# Antibody substitutions against an actinomycete polyketide cyclase family protein

The target is a polyketide cyclase/dehydrase/lipid transport protein from Actinomycetes.

Target sequence: MRRHLEVCGPRDAADVWDRYVRPARWAEWSPQIRSVDYAEPELRERTGGVVHGPFGVRARFFVARVSPPQSWLWDVFVAGAAVELSHRVEPVAEGTRTTLTIRGPGPLVLPYVPLARLALRRLVSD

Starting antibody Fv, with heavy (HC) and light (LC) chains each numbered sequentially: VH: QVQLVQSGAEVKKPGASVKVSCKASGYTPDLLIIHWVRQAPGQGLEWMGYIIIELGYAKYNEKFRGKATMTSDTSASTAYMELSSLRSDDTAVYYCARDGDKGHAFAYWGQGTTVTVSS VL: DIVMTQSPSTLSASVGDRVTITCKASQDADKFLAWYQQKPGKAPKLLISDASRLQSGVPSRFSGSGSGTEFTLTISSLQPDDFATYFCQQYDYGVLTFGQGTKLEIK

Predicted complex (target, then binder):
Amino acid sequence: MRRHLEVCGPRDAADVWDRYVRPARWAEWSPQIRSVDYAEPELRERTGGVVHGPFGVRARFFVARVSPPQSWLWDVFVAGAAVELSHRVEPVAEGTRTTLTIRGPGPLVLPYVPLARLALRRLVSD
Amino acid sequence: QVQLVQSGAEVKKPGASVKVSCKASGYTPDLLIIHWVRQAPGQGLEWMGYIIIELGYAKYNEKFRGKATMTSDTSASTAYMELSSLRSDDTAVYYCARDGDKGHAFAYWGQGTTVTVSS
Amino acid sequence: DIVMTQSPSTLSASVGDRVTITCKASQDADKFLAWYQQKPGKAPKLLISDASRLQSGVPSRFSGSGSGTEFTLTISSLQPDDFATYFCQQYDYGVLTFGQGTKLEIK
């Protein structure tokens, strides 16, 4: 199953990118993330970590691509499956357009879409 | 100098299974990801998935989920792929591959393992 | 999944010829496209990454261009060693796909 999200907001594209590439800051704007175990201050290709969510949920992830300052791609391993997440950042006249493509099993993707949309709105907000 | 060395050719009967190995040598500080690629006789290349050797997590091309099982041995820097319930159309060369230090194209390839399924 | 379609499927040419192989993606692949050369009985060899970046040790007669959905591999002057099968591969999205291949034969 594939879902495509697009959210625009006033935050500067460079600031949005900075918030994406610093996993220790993900909990500041993602309501589904409580903390992240990651060894480096910024995302780097071919690295991995652990996302801790509510109710003790843990998910291992793999950073597949980082193309500063425009896009990054990661795989999150949940319930024996990989959920693919592709992020893009585009500067626009009044802030940032951010897009997210989510691909994976329907039971994992569908419930995540509303949480992902809320997170993206917070990401691009002042 | 990255090298990928695969196990030798296999001849199997329909219904059997086979386990192909790919030993990686050469250092990288990053997670070691090994991709598997299939090539049927006279045909093109088909990506089967990857495994992260240090973690044992695999991502499959869904076409091969259930047919292929990827595992690893971190201490031996070796990836394995097991093909189950072999059929004659599983006859192919199976490659392991790794991307280069710059970019994500497959700069390093194993020599290939020919799996022949015949009655 | 992004489908990669190569043309032509077979190409006959002579030493010294300029040849072009085209690869079309069903979706925008940005610049994340590679070209491989494969000779009979051997593993593929990476020629070009990121649509146009020539790999170390690959002769300068090979070049790549394109972005988005259309990509080309060009050999400016064929040498005897260049008769082989050529594949494109996209790696923009998390599922990797190859073109069906182009066999370059001696005329």

All structures and binding effects described here are computed predictions, not measurements.

## The heavy-chain loops and target R46, R60 and F77

Trial 1. What follows from HC Y to L at position 57? This CDR-H2 tyrosine rests against target R60 and F77.

Prediction: Binding is greatly improved in the calculation, and the substitution is carried forward. Leucine touches the same residues, so the contacts alone do not explain the gain. A smaller nonpolar side chain may simply fit better here.

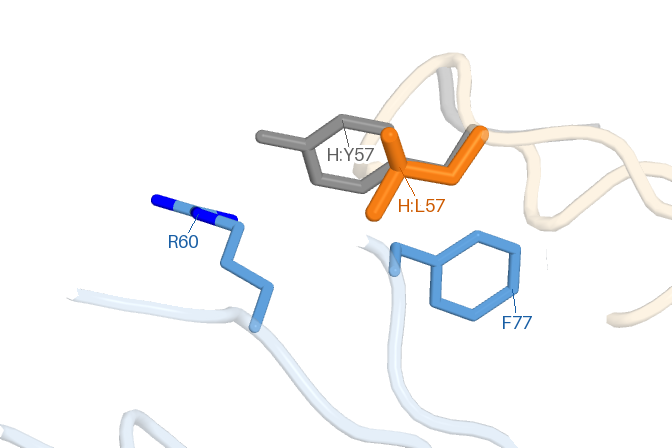
HC Y to L at position 57, with the old side chain in gray, the new one in orange, and target R60 and F77 in blue. Dashes in these pictures mark polar contacts in a single prediction; the discussion ignores those that don't recur across predictions.

Trial 2. How does HC G to T at position 100 fare? This CDR-H3 glycine hydrogen-bonds to target R46 through its backbone.

Prediction: Computed binding is essentially unchanged, and glycine stays. Threonine makes the same backbone bond, which probably needs no particular side chain.

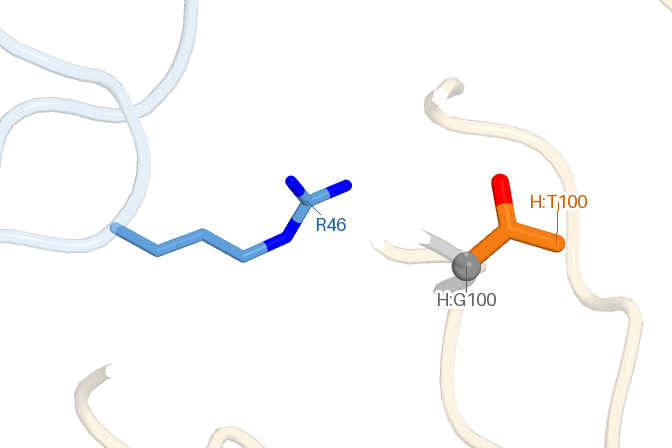
HC G to T at position 100, beside target R46.

Trial 3. What does HC Y to F at position 50 do? The tyrosine, in CDR-H2, hydrogen-bonds to target D75 and lies against target F77.

Prediction: The calculation has no clear preference, so tyrosine remains. Lacking the hydroxyl, phenylalanine only grazes target D75, and HC H104 loses its packing against target E45. The tyrosine's hydrogen bond appears dispensable.

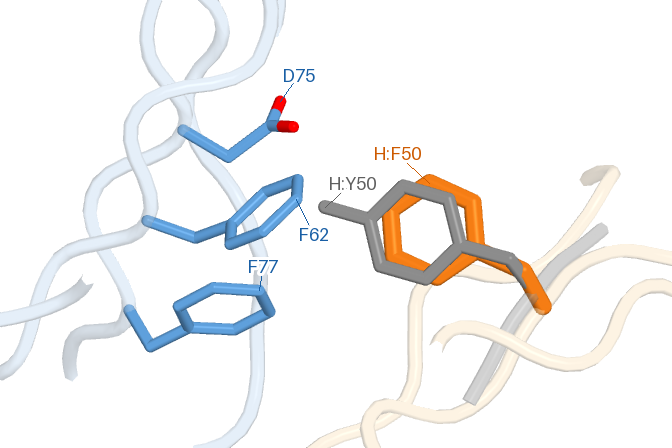
HC Y to F at position 50, with target F62, D75 and F77.

## CDR-L1 and target R65 and R88

Trial 4. LC F32 leans on target R65. What happens with LC F to I at position 32?

Prediction: Modelled binding is about the same, and phenylalanine is retained. Isoleucine hardly reaches target R65, and the salt bridge from LC D92 to target R88 disappears. The aromatic contact seems to contribute little.

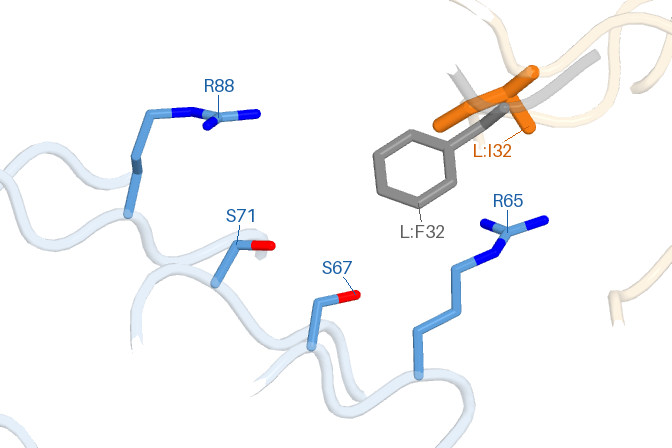
LC F to I at position 32, near target R65, S67 and R88.

Trial 5. LC D30 forms a salt bridge with target R88. What is the effect of LC D to E at position 30?

Prediction: The substitution is neither favored nor disfavored, and aspartate stays. Glutamate preserves the bridge and adds packing against target R88, suggesting that either acid can reach this arginine.

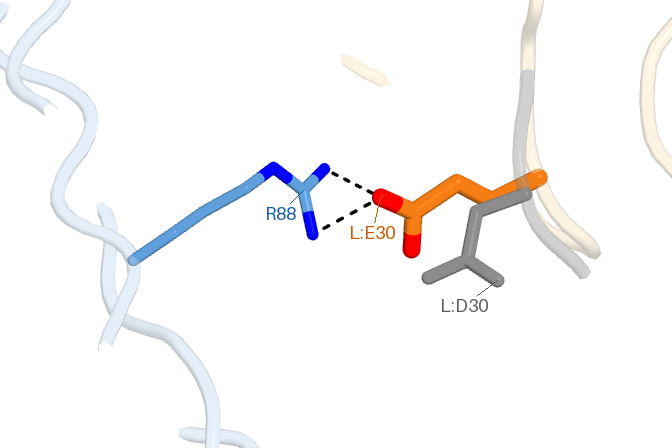
LC D to E at position 30, beside target R88.

## Both chains along the target's strands

Trial 6. What comes of combining HC L to G at position 31 with HC Y to N at position 50? HC L31, in CDR-H1, shares a backbone-to-backbone hydrogen bond with target R46 and touches target R46, T47 and F62. HC Y50 meets target D75 and F77.

Prediction: The pair is disfavored by the calculation and set aside. Glycine still bonds to target R46 through its backbone but loses the packing, while asparagine finds no lasting contact. Packing of HC D30 against target R46 and HC H104 against target E45 also goes. Lost nonpolar surface is a likely cause, though neither substitution can be blamed individually.

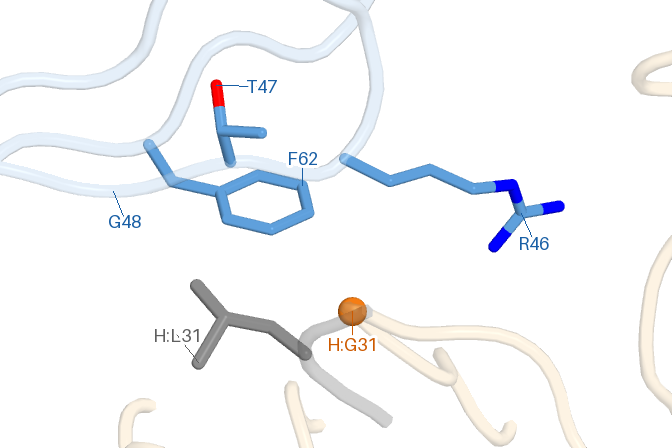
HC L to G at position 31, with target R46, T47, G48 and F62.

Trial 7. How about HC L to I at position 57 together with LC F to Y at position 32? The leucine contacts target R60 and F77, and the phenylalanine contacts target R65.

Prediction: Expected binding is effectively unchanged, and neither is adopted. Both new residues keep the old partners. The tyrosine adds a hydrogen bond to target S67, and HC K59 gains packing against target E84. The new bond may merely replace one with water.

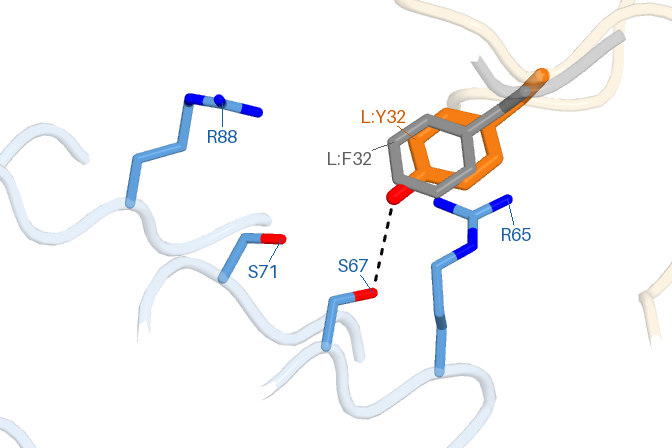
LC F to Y at position 32, near target R65, S67 and R88.

Trial 8. In CDR-L3, the backbone of LC G94 hydrogen-bonds to target E84. What does LC G to L at position 94 do?

Prediction: Computed binding is improved, and this variant becomes the best design so far. Leucine retains the backbone bond and settles against target A64, L73 and E84. It probably covers a partly nonpolar patch that glycine leaves open.

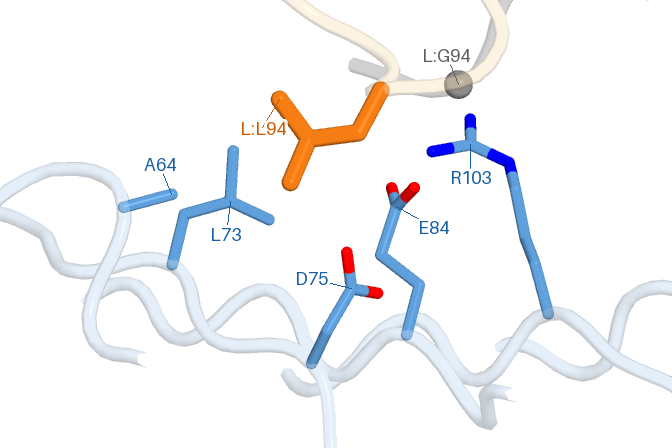
LC G to L at position 94, with target A64, L73, D75 and E84.

## The CDR1 loops and the target's arginines

Trial 9. What follows from LC F to K at position 32, where the ring lies against target R65?

Prediction: There is little change in modelled binding, and phenylalanine stays. Lysine has no stable target contact, perhaps because nearby arginines repel it. The salt bridges from LC D30 to target R88 and LC D92 to target R65 vanish, as does HC L55's packing against target R60. The contacts do not explain why these losses are tolerated.

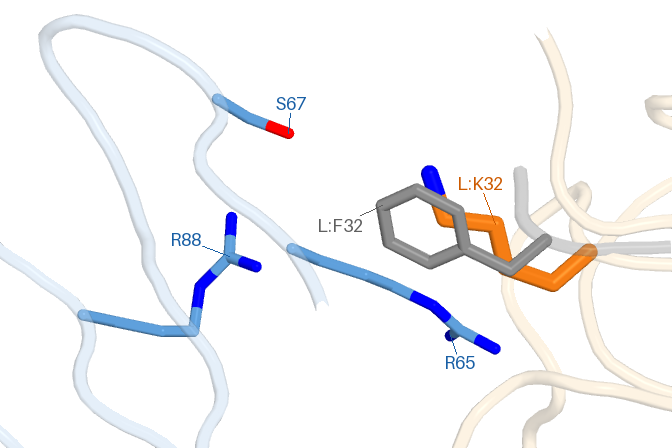
LC F to K at position 32, with target R65, S67 and R88.

Trial 10. HC D30 makes a salt bridge with target R44 and touches target R46. How does HC D to Y at position 30 fare?

Prediction: The calculation rates the two about equally, so aspartate remains. Tyrosine still touches target R46 but gives up the bridge, and HC Y50 loses its packing against target F62. The bridge may be worth little because water competes for both charges.

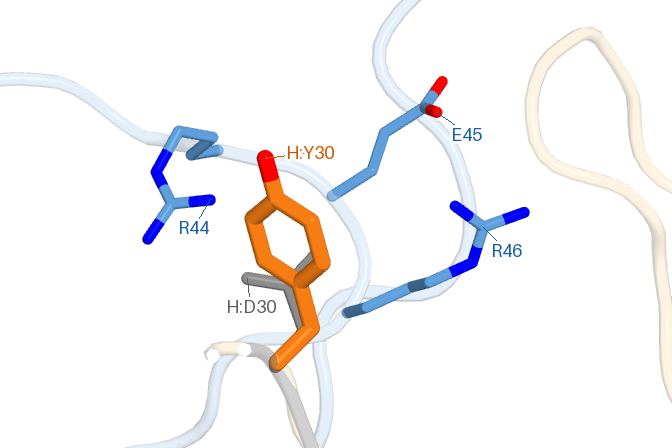
HC D to Y at position 30, near target R44, E45 and R46.

## CDR-H2 and the CDR3 loops

Trial 11. What happens with HC Y to H at position 50 plus HC L to V at position 55? The tyrosine sits against target F62 and F77 and hydrogen-bonds to target D75. The leucine touches target R60.

Prediction: Expected binding is sharply reduced, and the pair is dropped. The antibody cannot be placed reliably on the target, so its new contacts are unknown. A more polar ring may suit the target's phenylalanines poorly, but the shorter valine could also contribute.

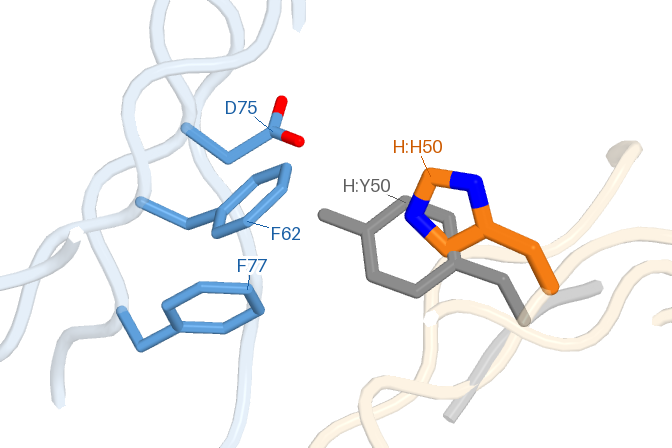
HC Y to H at position 50, with target F62, D75 and F77.

Trial 12. What is the effect of HC D to E at position 99 with LC Y to E at position 93? The aspartate forms a salt bridge with target R46, while the tyrosine rests on target E84 and R103.

Prediction: The calculation favors the pair, and both join the best design so far. HC E99 keeps the bridge to target R46. LC E93 forms salt bridges with target R2 and R103 and still lies along the latter. This charge matching plausibly explains the gain, although neither substitution is tested alone.

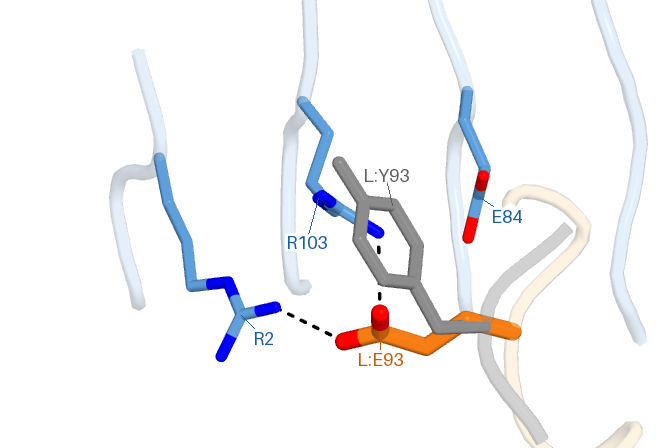
LC Y to E at position 93, with target R2, E84 and R103.

Trial 13. HC G103 hydrogen-bonds to target R46 through its backbone. What does HC G to Q at position 103 do?

Prediction: Computed binding holds about level, and glycine is kept. The backbone bond persists, while LC D92 loses its salt bridge with target R65. The added side chain seems to find no partner on the target.

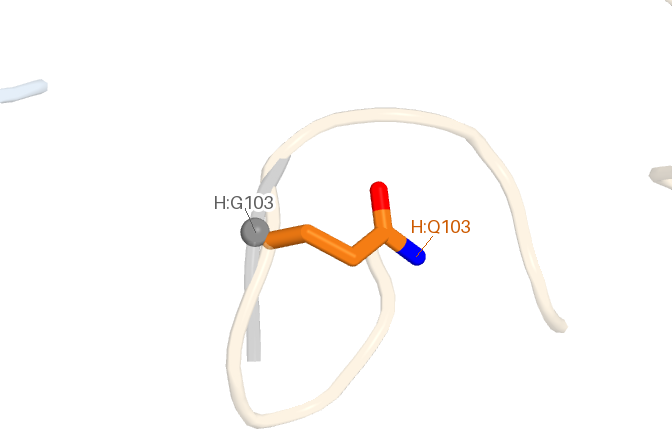
HC G to Q at position 103, with no target residue near enough to be drawn.

Trial 14. How does HC K to H at position 59 fare? The lysine forms salt bridges with target D75 and E84 and lies against target D75 and A82.

Prediction: Modelled binding is roughly unchanged, leaving lysine in place. Histidine keeps the packing and trades the bridges for a hydrogen bond to target D75, while HC L31 gains contact with target F62. These contacts may offset the lost charge pairing.

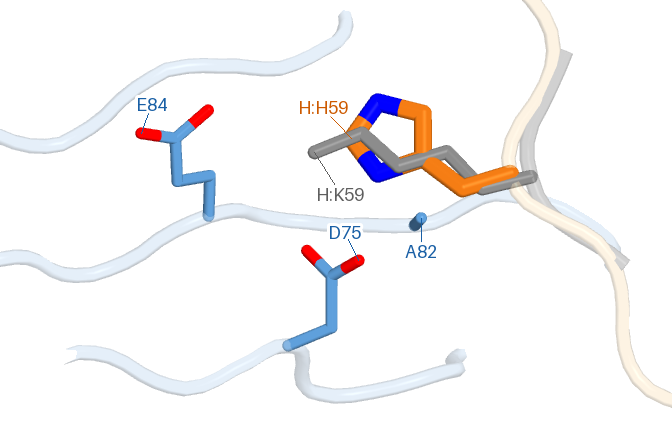
HC K to H at position 59, beside target D75, A82 and E84.

Trial 15. What comes of HC Y to W at position 50 together with HC G to R at position 100? The tyrosine contacts target F62, D75 and F77, and the glycine's backbone bonds to target R46.

Prediction: This combination is strongly disfavored by the calculation and is not kept. Tryptophan touches only target F62, and arginine makes no lasting contact. HC I52 loses its packing against target F77, as does HC D30 against target R46. HC L31 gains contact with target F62, but its bond to target R46 is no longer backbone to backbone. Crowding by the larger ring, repulsion between the new arginine and target R46, or both could be responsible.

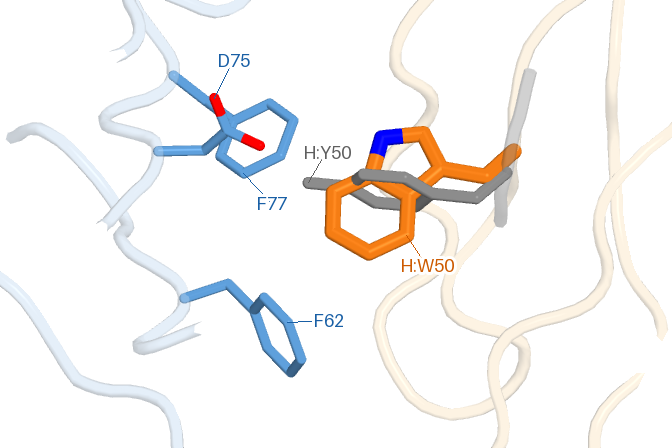
HC Y to W at position 50, with target F62, D75 and F77.

## What this target wants from a binder

The best design overall comes from trial 12 and carries HC L57, HC E99, LC E93 and LC L94. Its predicted binding is greatly improved over the start, and its interface is modelled with confidence.

Its sequence: VH: QVQLVQSGAEVKKPGASVKVSCKASGYTPDLLIIHWVRQAPGQGLEWMGYIIIELGLAKYNEKFRGKATMTSDTSASTAYMELSSLRSDDTAVYYCAREGDKGHAFAYWGQGTTVTVSS VL: DIVMTQSPSTLSASVGDRVTITCKASQDADKFLAWYQQKPGKAPKLLISDASRLQSGVPSRFSGSGSGTEFTLTISSLQPDDFATYFCQQYDELVLTFGQGTKLEIK

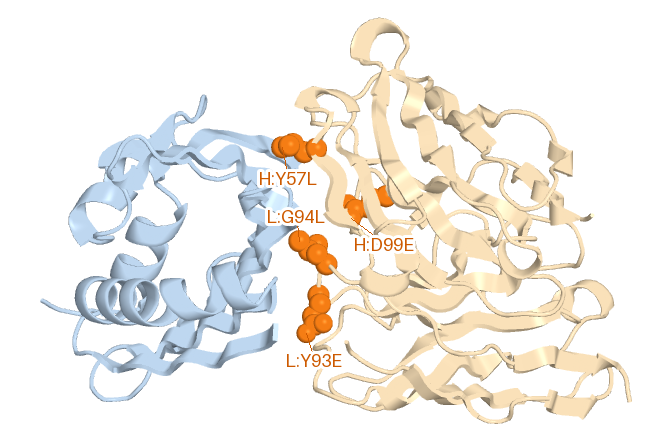
The whole final complex, with the target in pale blue, the binder in pale orange, and side chains that differ from the start as orange spheres.

The predictions favor aliphatic side chains at two sites on the target's strands: leucine at HC 57 against target R60 and F77, where isoleucine also seems acceptable, and leucine at LC 94 against target A64 and L73. They also favor, as a pair, glutamate at LC 93 facing target R2 and R103 and glutamate at HC 99 facing target R46.

Around target F62 and F77, the modelled interface rests on HC I33, I52 and Y50, with phenylalanine serving about as well at HC 50. The backbones of HC L31, G100 and G103 hold target R46. The substitutions tried at HC 30, 59 and 103 and at LC 30 and 32 make little predicted difference, even when hydrogen bonds or salt bridges come and go.

The calculation argues against three HC combinations: G31 with N50, H50 with V55, and W50 with R100. Each alters position 50 alongside another residue, so the cause is uncertain, but tyrosine or phenylalanine there is the choice the predictions best support.